The binder covers a stretch of its target where β-strands lie beside a helix, offering aromatic and aliphatic side chains, exposed backbone and a few charges. The target is a DsrE family protein from Thermodesulfobium, possibly a single domain of it, and the binder is a 78-residue minibinder that meets it with two helices.

Target sequence: MLYQIALHVKSCDTYRLGIAIDQVEKLYQKVSPGSISVIFLFTFEGIDLFYKRIVTEDLVKRMENLSTYGVKFKLVLPNAEKVKSDEYPFLDIIDAGLIELVKLYRSGYFYISI

Starting binder: DEEEEELSSEEEIEEFEVLFQAIDALFQSIFEMYEKELEENEDDGELGRELREELREMKKQYRKFRRKMEKKLRKLRQ

The two are predicted to dock like this:
């Protein structure tokens, strides 16, 4: 059985992001990776975590590691030219945040605002 | 067999309870985060209103989560 969580990151606050990452790491320590689907969606000021390089090196490495368990990280940026994908290989850059939120809602994701 | 073994009924219930507790802990950490930020920003009325609205919405999502999980758990236990 697959359970689905969407973490919507709307701020560039690394403290908030760190709490969310801590909890998702603990989640994957307790359950098999195939039993849960976790998506981080970065919109609004959350884009600045990557665009302005506010994320710490520690958080980048932890997000990279989580992506190996299947955690998805989506950055909503209508024109993706401003973020270098080779710096953040775990990022999936998409151009339509509202459509993605509707899709996640219709798929039964539990929505958590960060 | 080379395929993953299916869980027994008891193992399925235990895995679900661990998952339920883990997601519950995630929600509780988010509530604590918002509550701490509200305390720290008592004097900023606009930010405080926004944080209270977000917390209210998160508690609504949490109640939805709990109902769904409790219903599933009852079905697993028969």
């Amino acid at each position: 059985m697959l359970y689905q969580i969407a973490l919507h990151v709307k701020s560039c606050d690394t403290y908030r992001l760190g709490i969310a990452i801590d909890q998702v790491e603990k989640l994957y320590q307790k359950v098999s990776p195939g039993s849960i689907s976790v998506i981080f969606l970065f919109t609004f000021e959350g884009i600045d975590l990557f665009y302005k390089r506010i994320v710490t090196e520690d958080l980048v490495k932890r997000m990279e590691n989580l992506s190996t368990y299947g955690v998805k990280f989506k950055l909503v940026l209508p024109n993706a030219e401003k973020v270098k994908s080779d710096e953040y290989p775990f990022l999936d850059i998409i151009d339509a945040g509202l459509i993605e939120l509707v899709k996640l809602y219709r798929s039964g994701y539990f929505y958590i605002s960060i | 067999d080379e395929e993953e073994e299916e869980l027994s009924s008891e193992e399925e219930i235990e895995e679900f309870e661990v998952l339920f507790q883990a997601i519950d802990a995630l929600f509780q950490s988010i509530f604590e985060m918002y509550e701490k930020e509200l305390e720290e920003n008592e004097d900023d009325g606009e930010l405080g209103r926004e944080l209270r609205e977000e917390l209210r919405e998160m508690k609504k999502q949490y109640r939805k989560f709990r109902r769904k999980m409790e219903k599933k758990l009852r079905k697993l236990r028969q």

Every structure and outcome here is a computed prediction, and none comes from an experiment. Each candidate changes binder residues in the parent, the best design so far, and is compared with it.

What happens with E54→Q, F65→V and K72→A, all in the second helix? Result: computed binding goes down, and the candidate cannot be placed reliably on the target. In the parent, E54 forms a salt bridge with the target's K10 and a hydrogen bond with its S113, while F65 and K72 rest against the target's F110 and M1. Losing the charge or the bulk could be responsible.

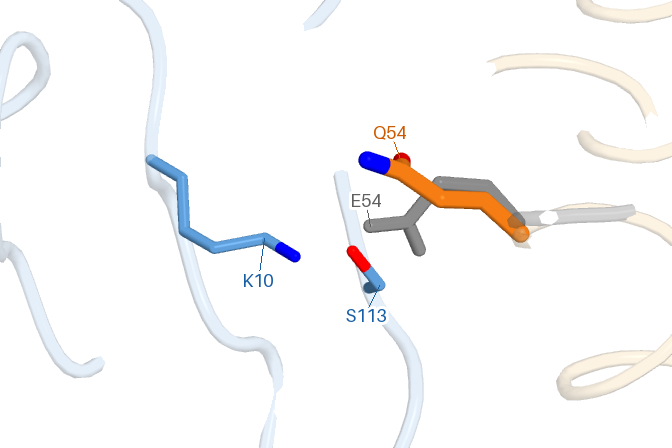
E54→Q near the target's K10 and S113, laid onto the parent's pose, with the old side chain gray, the new one orange and target residues blue. These views use one predicted model apiece and draw its polar contacts as dashes; the text counts only contacts that most of the models share.

How does the binder fare with L19→V in the first helix and K72→R in the second? Result: the pair is expected to help, and becomes the parent. The shorter valine keeps leucine's contacts with the target's Y3 and V31, and residue 72 moves from the target's M1 to its Y3. The binder's E15 also gains a hydrogen bond to the target's S35. Either change could account for the gain.

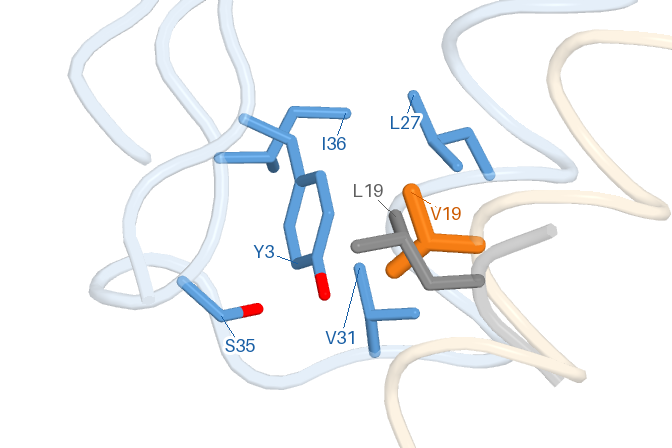
L19→V among the target's Y3, L27, V31, S35 and I36.

What does E37→L do in the first helix? Result: computed binding goes up, and L37 is kept. Glutamate made a salt bridge with the target's R16 but also sat near its negatively charged D13. Leucine lies against the target's Y15 and R16, and the binder's M33 now reaches Y15 too. Nonpolar contact without the repulsion seems to be worth more than the salt bridge.

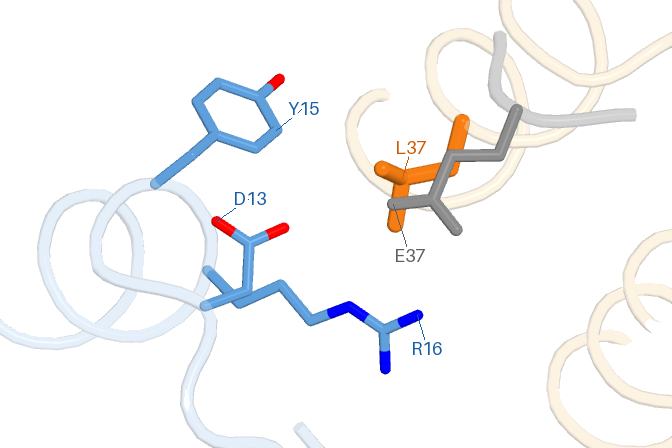
E37→L beside the target's D13, Y15 and R16.

What about F65→E on its own? Result: it is predicted to be very harmful. The parent's phenylalanine leans on the target's F110, whereas the glutamate candidate finds no dependable pose. A carboxylate is probably a poor substitute for a ring against this aromatic surface.

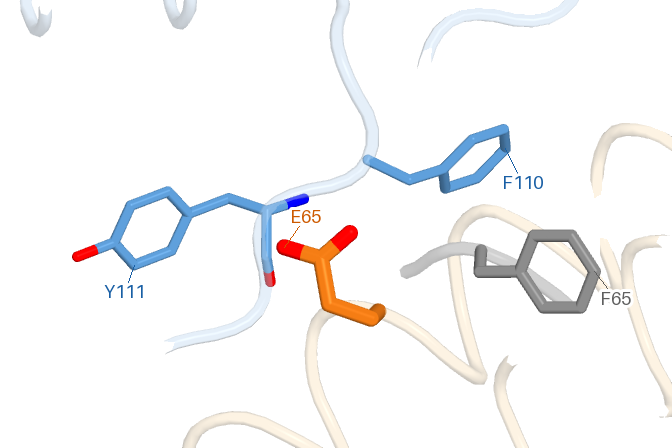
F65→E near the target's F110 and Y111.

And Q61→D, a turn earlier in that helix? Result: the calculation strongly disfavors it. Glutamine lay against the target's Y111, and with aspartate the binder's placement becomes uncertain. The side chain is both shorter and charged, and it can no longer donate a hydrogen bond.

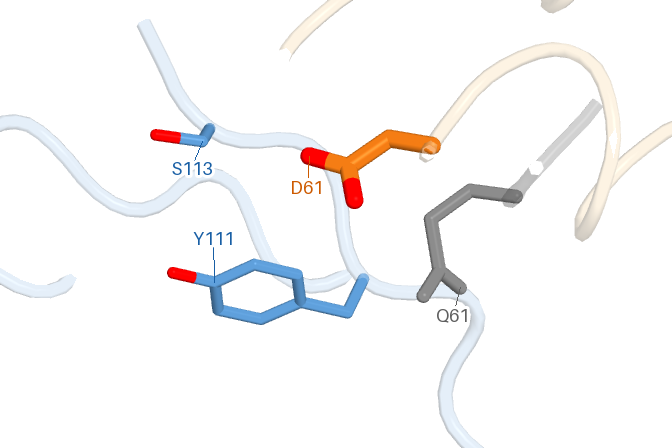
Q61→D near the target's Y111 and S113.

How does M58→V in the second helix play out? Result: it is predicted to be helpful, and is carried forward. Valine touches the target's I112 and S113, just as methionine did. Elsewhere, the binder's E54 gains a salt bridge to the target's R16, its A22 shifts from the target's L27 to K30, and its L26 loses the target's I5 and I112. A compact side chain may let the helices settle differently, though the contacts give no clear cause.

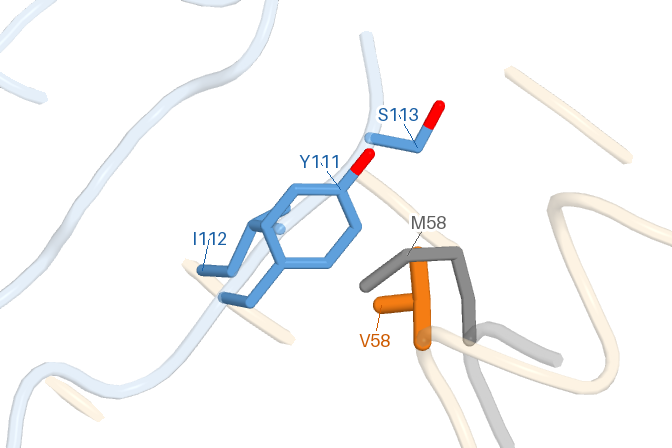
M58→V alongside the target's Y111, I112 and S113.

What follows from I30→Q, Q61→L and F65→V together? Result: computed binding drops sharply. The pose shifts, and Q30 only grazes the target's I112 and I114, where isoleucine sat firmly. L61 still meets the target's Y111 but cannot make glutamine's hydrogen bond to its backbone, and V65 hardly reaches the target's F110. Any of these losses could matter.

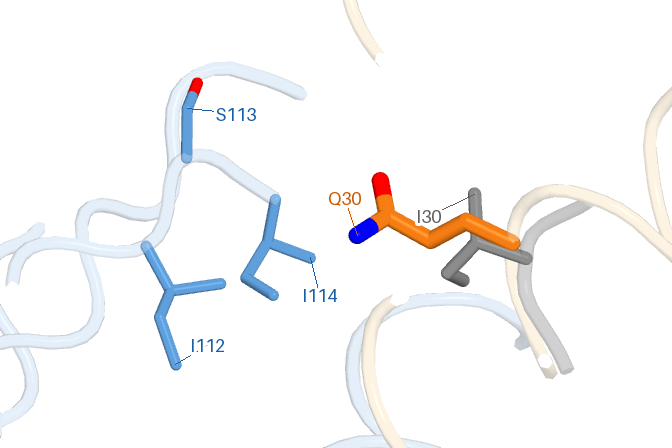
I30→Q by the target's I112, S113 and I114, with the old binder laid onto the new pose.

What is the effect of I23→V and F27→Y in the first helix? Result: they are expected to hurt badly. Isoleucine spanned the target's Y3, I5 and I36, and valine retains only I5. Tyrosine keeps the contact with the target's I112 but brings a hydroxyl to a greasy surface. The smaller residue may leave a gap, although the changes were not tried separately.

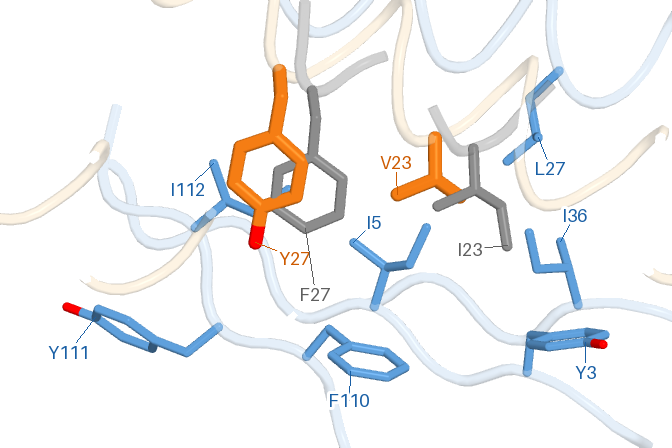
I23→V and F27→Y with the target's Y3, I5, I36 and I112.

What if the first helix takes V19→L and A22→L? Result: the calculation disfavors the pair by a wide margin. L19 touches the target's Y3 and V31 but loses I36, which valine reaches in the current parent. L22 adds the target's L27 to alanine's contact with K30. Two larger side chains may crowd this end of the interface.

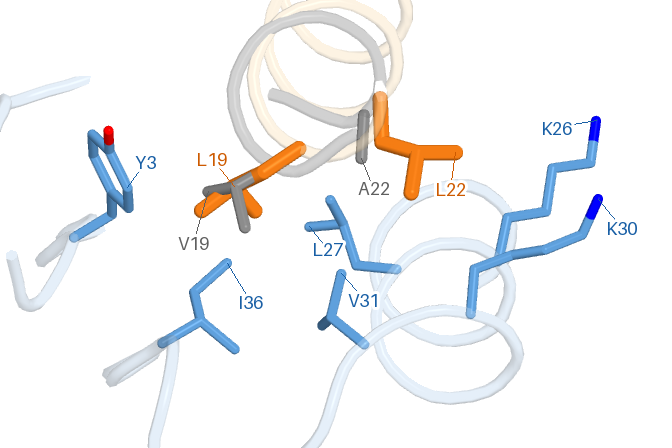
V19→L and A22→L near the target's Y3, L27, K30, V31 and I36.

Does L51→H in the second helix make a difference? Result: computed binding falls. Both side chains merely brush the target's R16. The binder's V58 loses the target's S113, while its L26 regains the target's I5 and I112, so the contacts do not readily explain the decline.

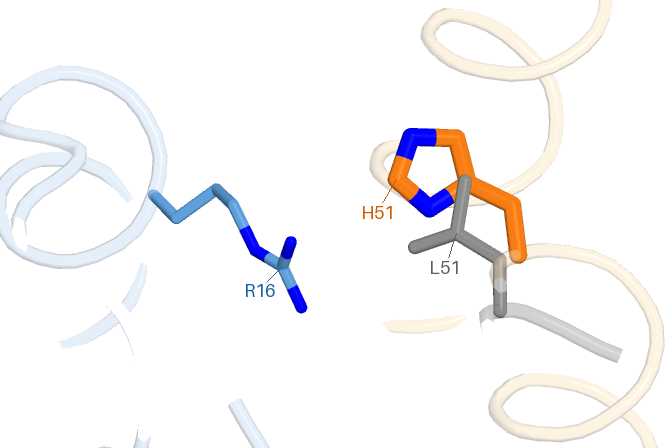
L51→H near the target's R16.

What comes of S29→G, E46→K and Q61→N? Result: the calculation favors this candidate, which becomes the parent. Glycine gives up serine's hydrogen bond to the target's Q23, and residue 46 has no lasting target contact in either form. Asparagine lies less closely against the target's Y111 but keeps the hydrogen bond to its backbone. The source of the gain is unclear. Still, asparagine is about the size of aspartate, which suggests that the earlier trouble at 61 lay in chemistry more than length.

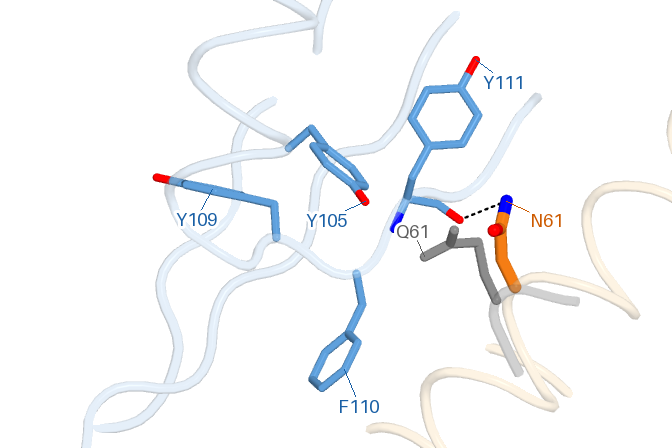
Q61→N with the target's Y105, Y109, F110 and Y111.

How do V18→I, M33→W, V58→Y and R72→V fare as a set? Result: they are predicted to do great harm, leaving no trustworthy pose. In the parent, V18 skims the target's K30 and V31, and R72 meets its M1. M33 lies along the target's Y15, R16 and I19, and V58 against its I112 and S113. Large rings at 33 and 58 may not fit, but neither is tested alone.

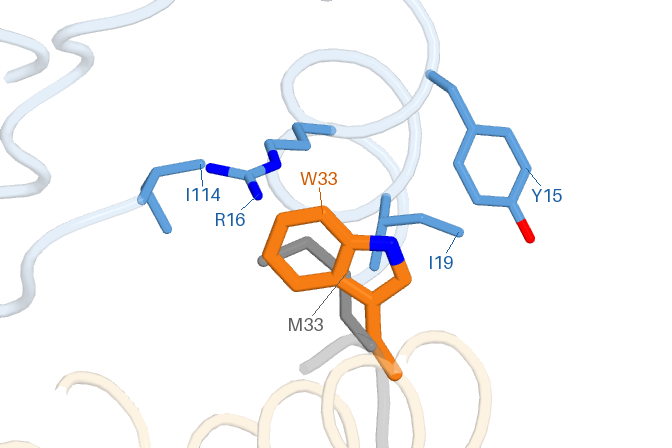
M33→W near the target's Y15, R16, I19 and I114.

What about Y34→R, L51→Y and R72→E? Result: computed binding is about level, and the parent stays. R34 hydrogen-bonds to the target's S113 and I114, but where tyrosine bonded to the target's R16, it places like charges together. Y51 remains at the fringe, and E72 still touches the target's M1. Gains and losses may cancel.

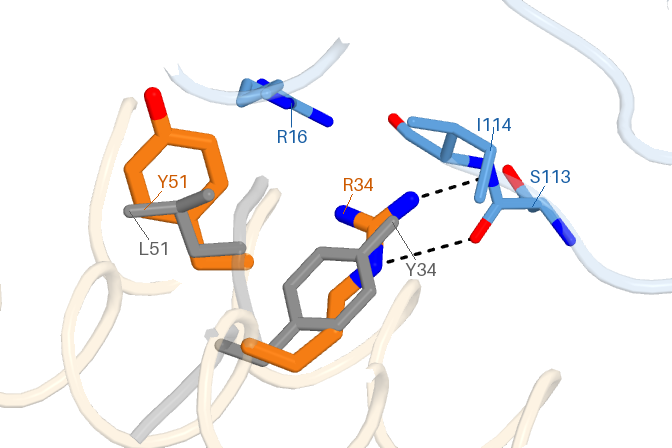
Y34→R and L51→Y with the target's R16, S113 and I114.

What happens with E15→K, F16→T and F31→I in the first helix, plus D43→G in the loop? Result: computed binding rises, and all four are kept. Residue 16 only skims the target's Y3 before and after, and the others make no stable target contact. Elsewhere, the binder's F27 gains the target's F110, and its E57 forms a salt bridge with the target's R106, while its E54 trades the target's R16 for S113. The benefit may be indirect, through the binder's shape or charge.

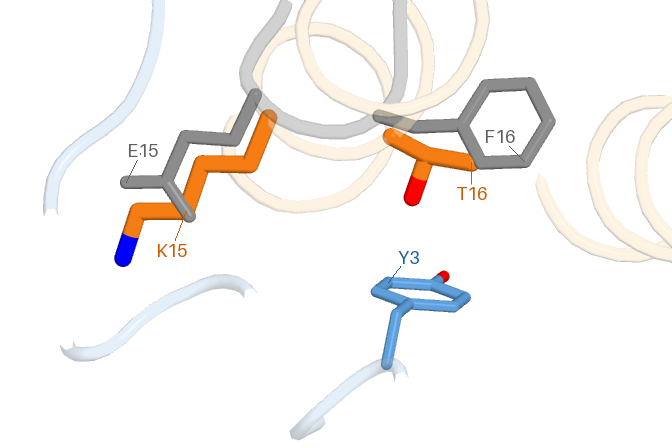
F16→T and E15→K, with the target's Y3.

Where do I23→N, L47→F, E57→V and K64→R lead? Result: the set is expected to hurt severely. The pose moves, and polar N23 makes only glancing contacts where isoleucine nestled against the target's I5, I36 and F110. V57 exchanges the salt bridge to the target's R106 for contact with its Y111, while residues 47 and 64 stay peripheral. Position 23 is a plausible cause, with the lost salt bridge another.

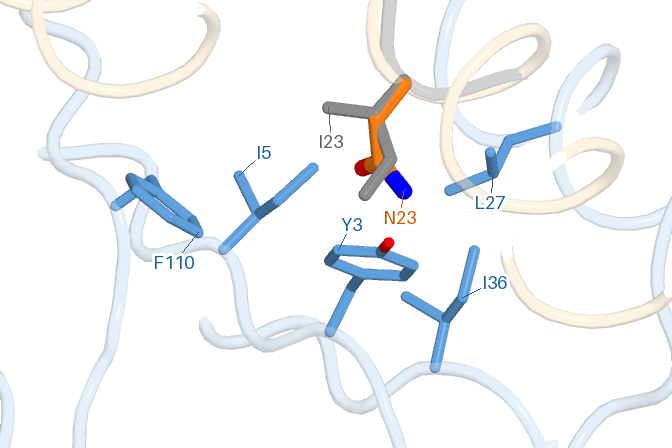
I23→N among the target's Y3, I5, L27, I36 and F110.

What does R49→K do in the second helix? Result: it is predicted to be harmless but no help, so R49 stays. Neither side chain holds a contact with the target, and the positive charge is preserved.

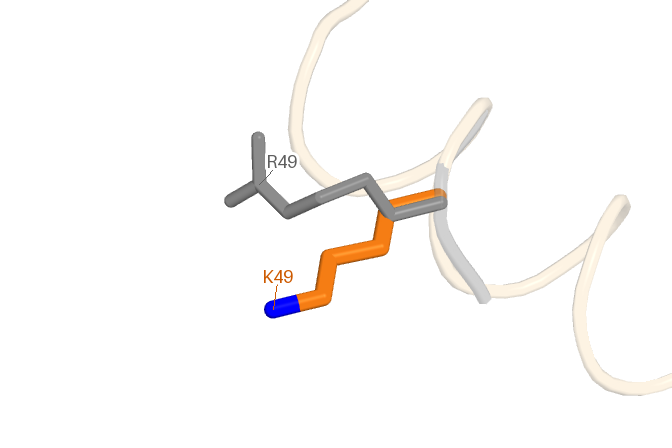
R49→K, with no target residue close enough to draw.

And R72→K, which restores the starting residue? Result: computed binding is essentially unchanged, and R72 remains. Lysine gives up arginine's hydrogen bond to the target's Y3 but touches both its M1 and Y3. This hints that L19→V drove the earlier paired gain, although the binder has changed since.

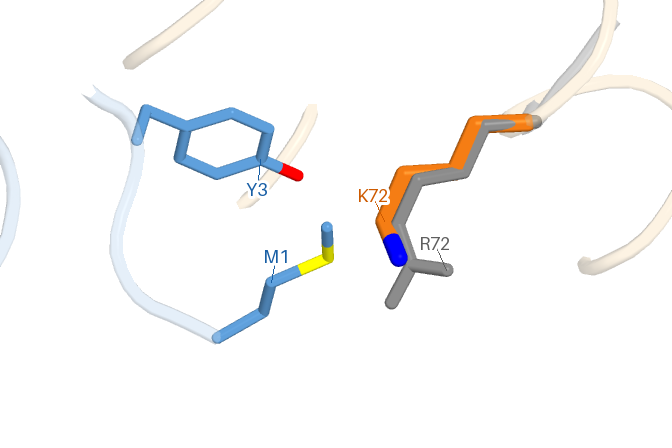
R72→K beside the target's M1 and Y3.

The best design overall is the parent that emerged from E15→K, F16→T, F31→I and D43→G. It also carries L19→V, S29→G, E37→L, E46→K, M58→V, Q61→N and K72→R. Its predicted binding is far better than that of the start, and its interface is modelled with confidence.

Final binder: DEEEEELSSEEEIEKTEVVFQAIDALFQGIIEMYEKLLEENEGDGKLGRELREELREVKKNYRKFRRKMEKRLRKLRQ

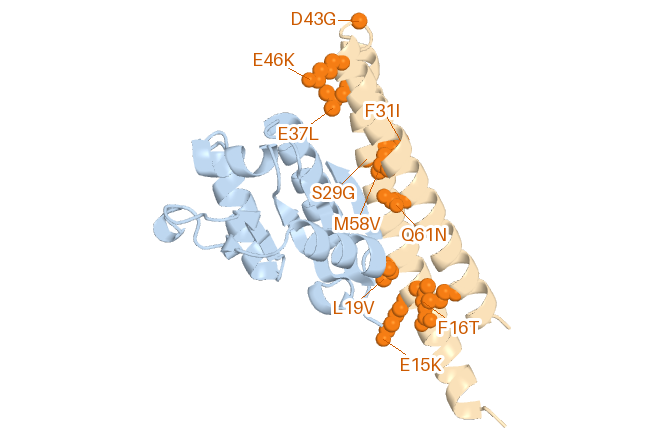
The whole final complex, with the target pale blue, the binder pale orange and side chains that differ from the start as orange spheres.

For this target, the predictions favor a nonpolar core, with the binder's I23, L26, F27 and I30 covering the target's I5, I36, F110, I112 and I114. Single changes support an aromatic over an acid at binder position 65, a compact valine at 58, and leucine at 37, where glutamate sits near the target's D13. Grouped changes suggest, less firmly, small side chains at 19 and 22 and a neutral amide at 61 to bond with the backbone of the target's Y111.

Around that core, the favored design pairs its E54 and E57 with the target's K10 and R106, and position 72 accepts arginine or lysine. The calculations argue against acids at 61 or 65 and histidine at 51. From changes made in combination, they also caution against smaller or polar residues at 23, a polar one at 30, and bulky rings at 33 and 58.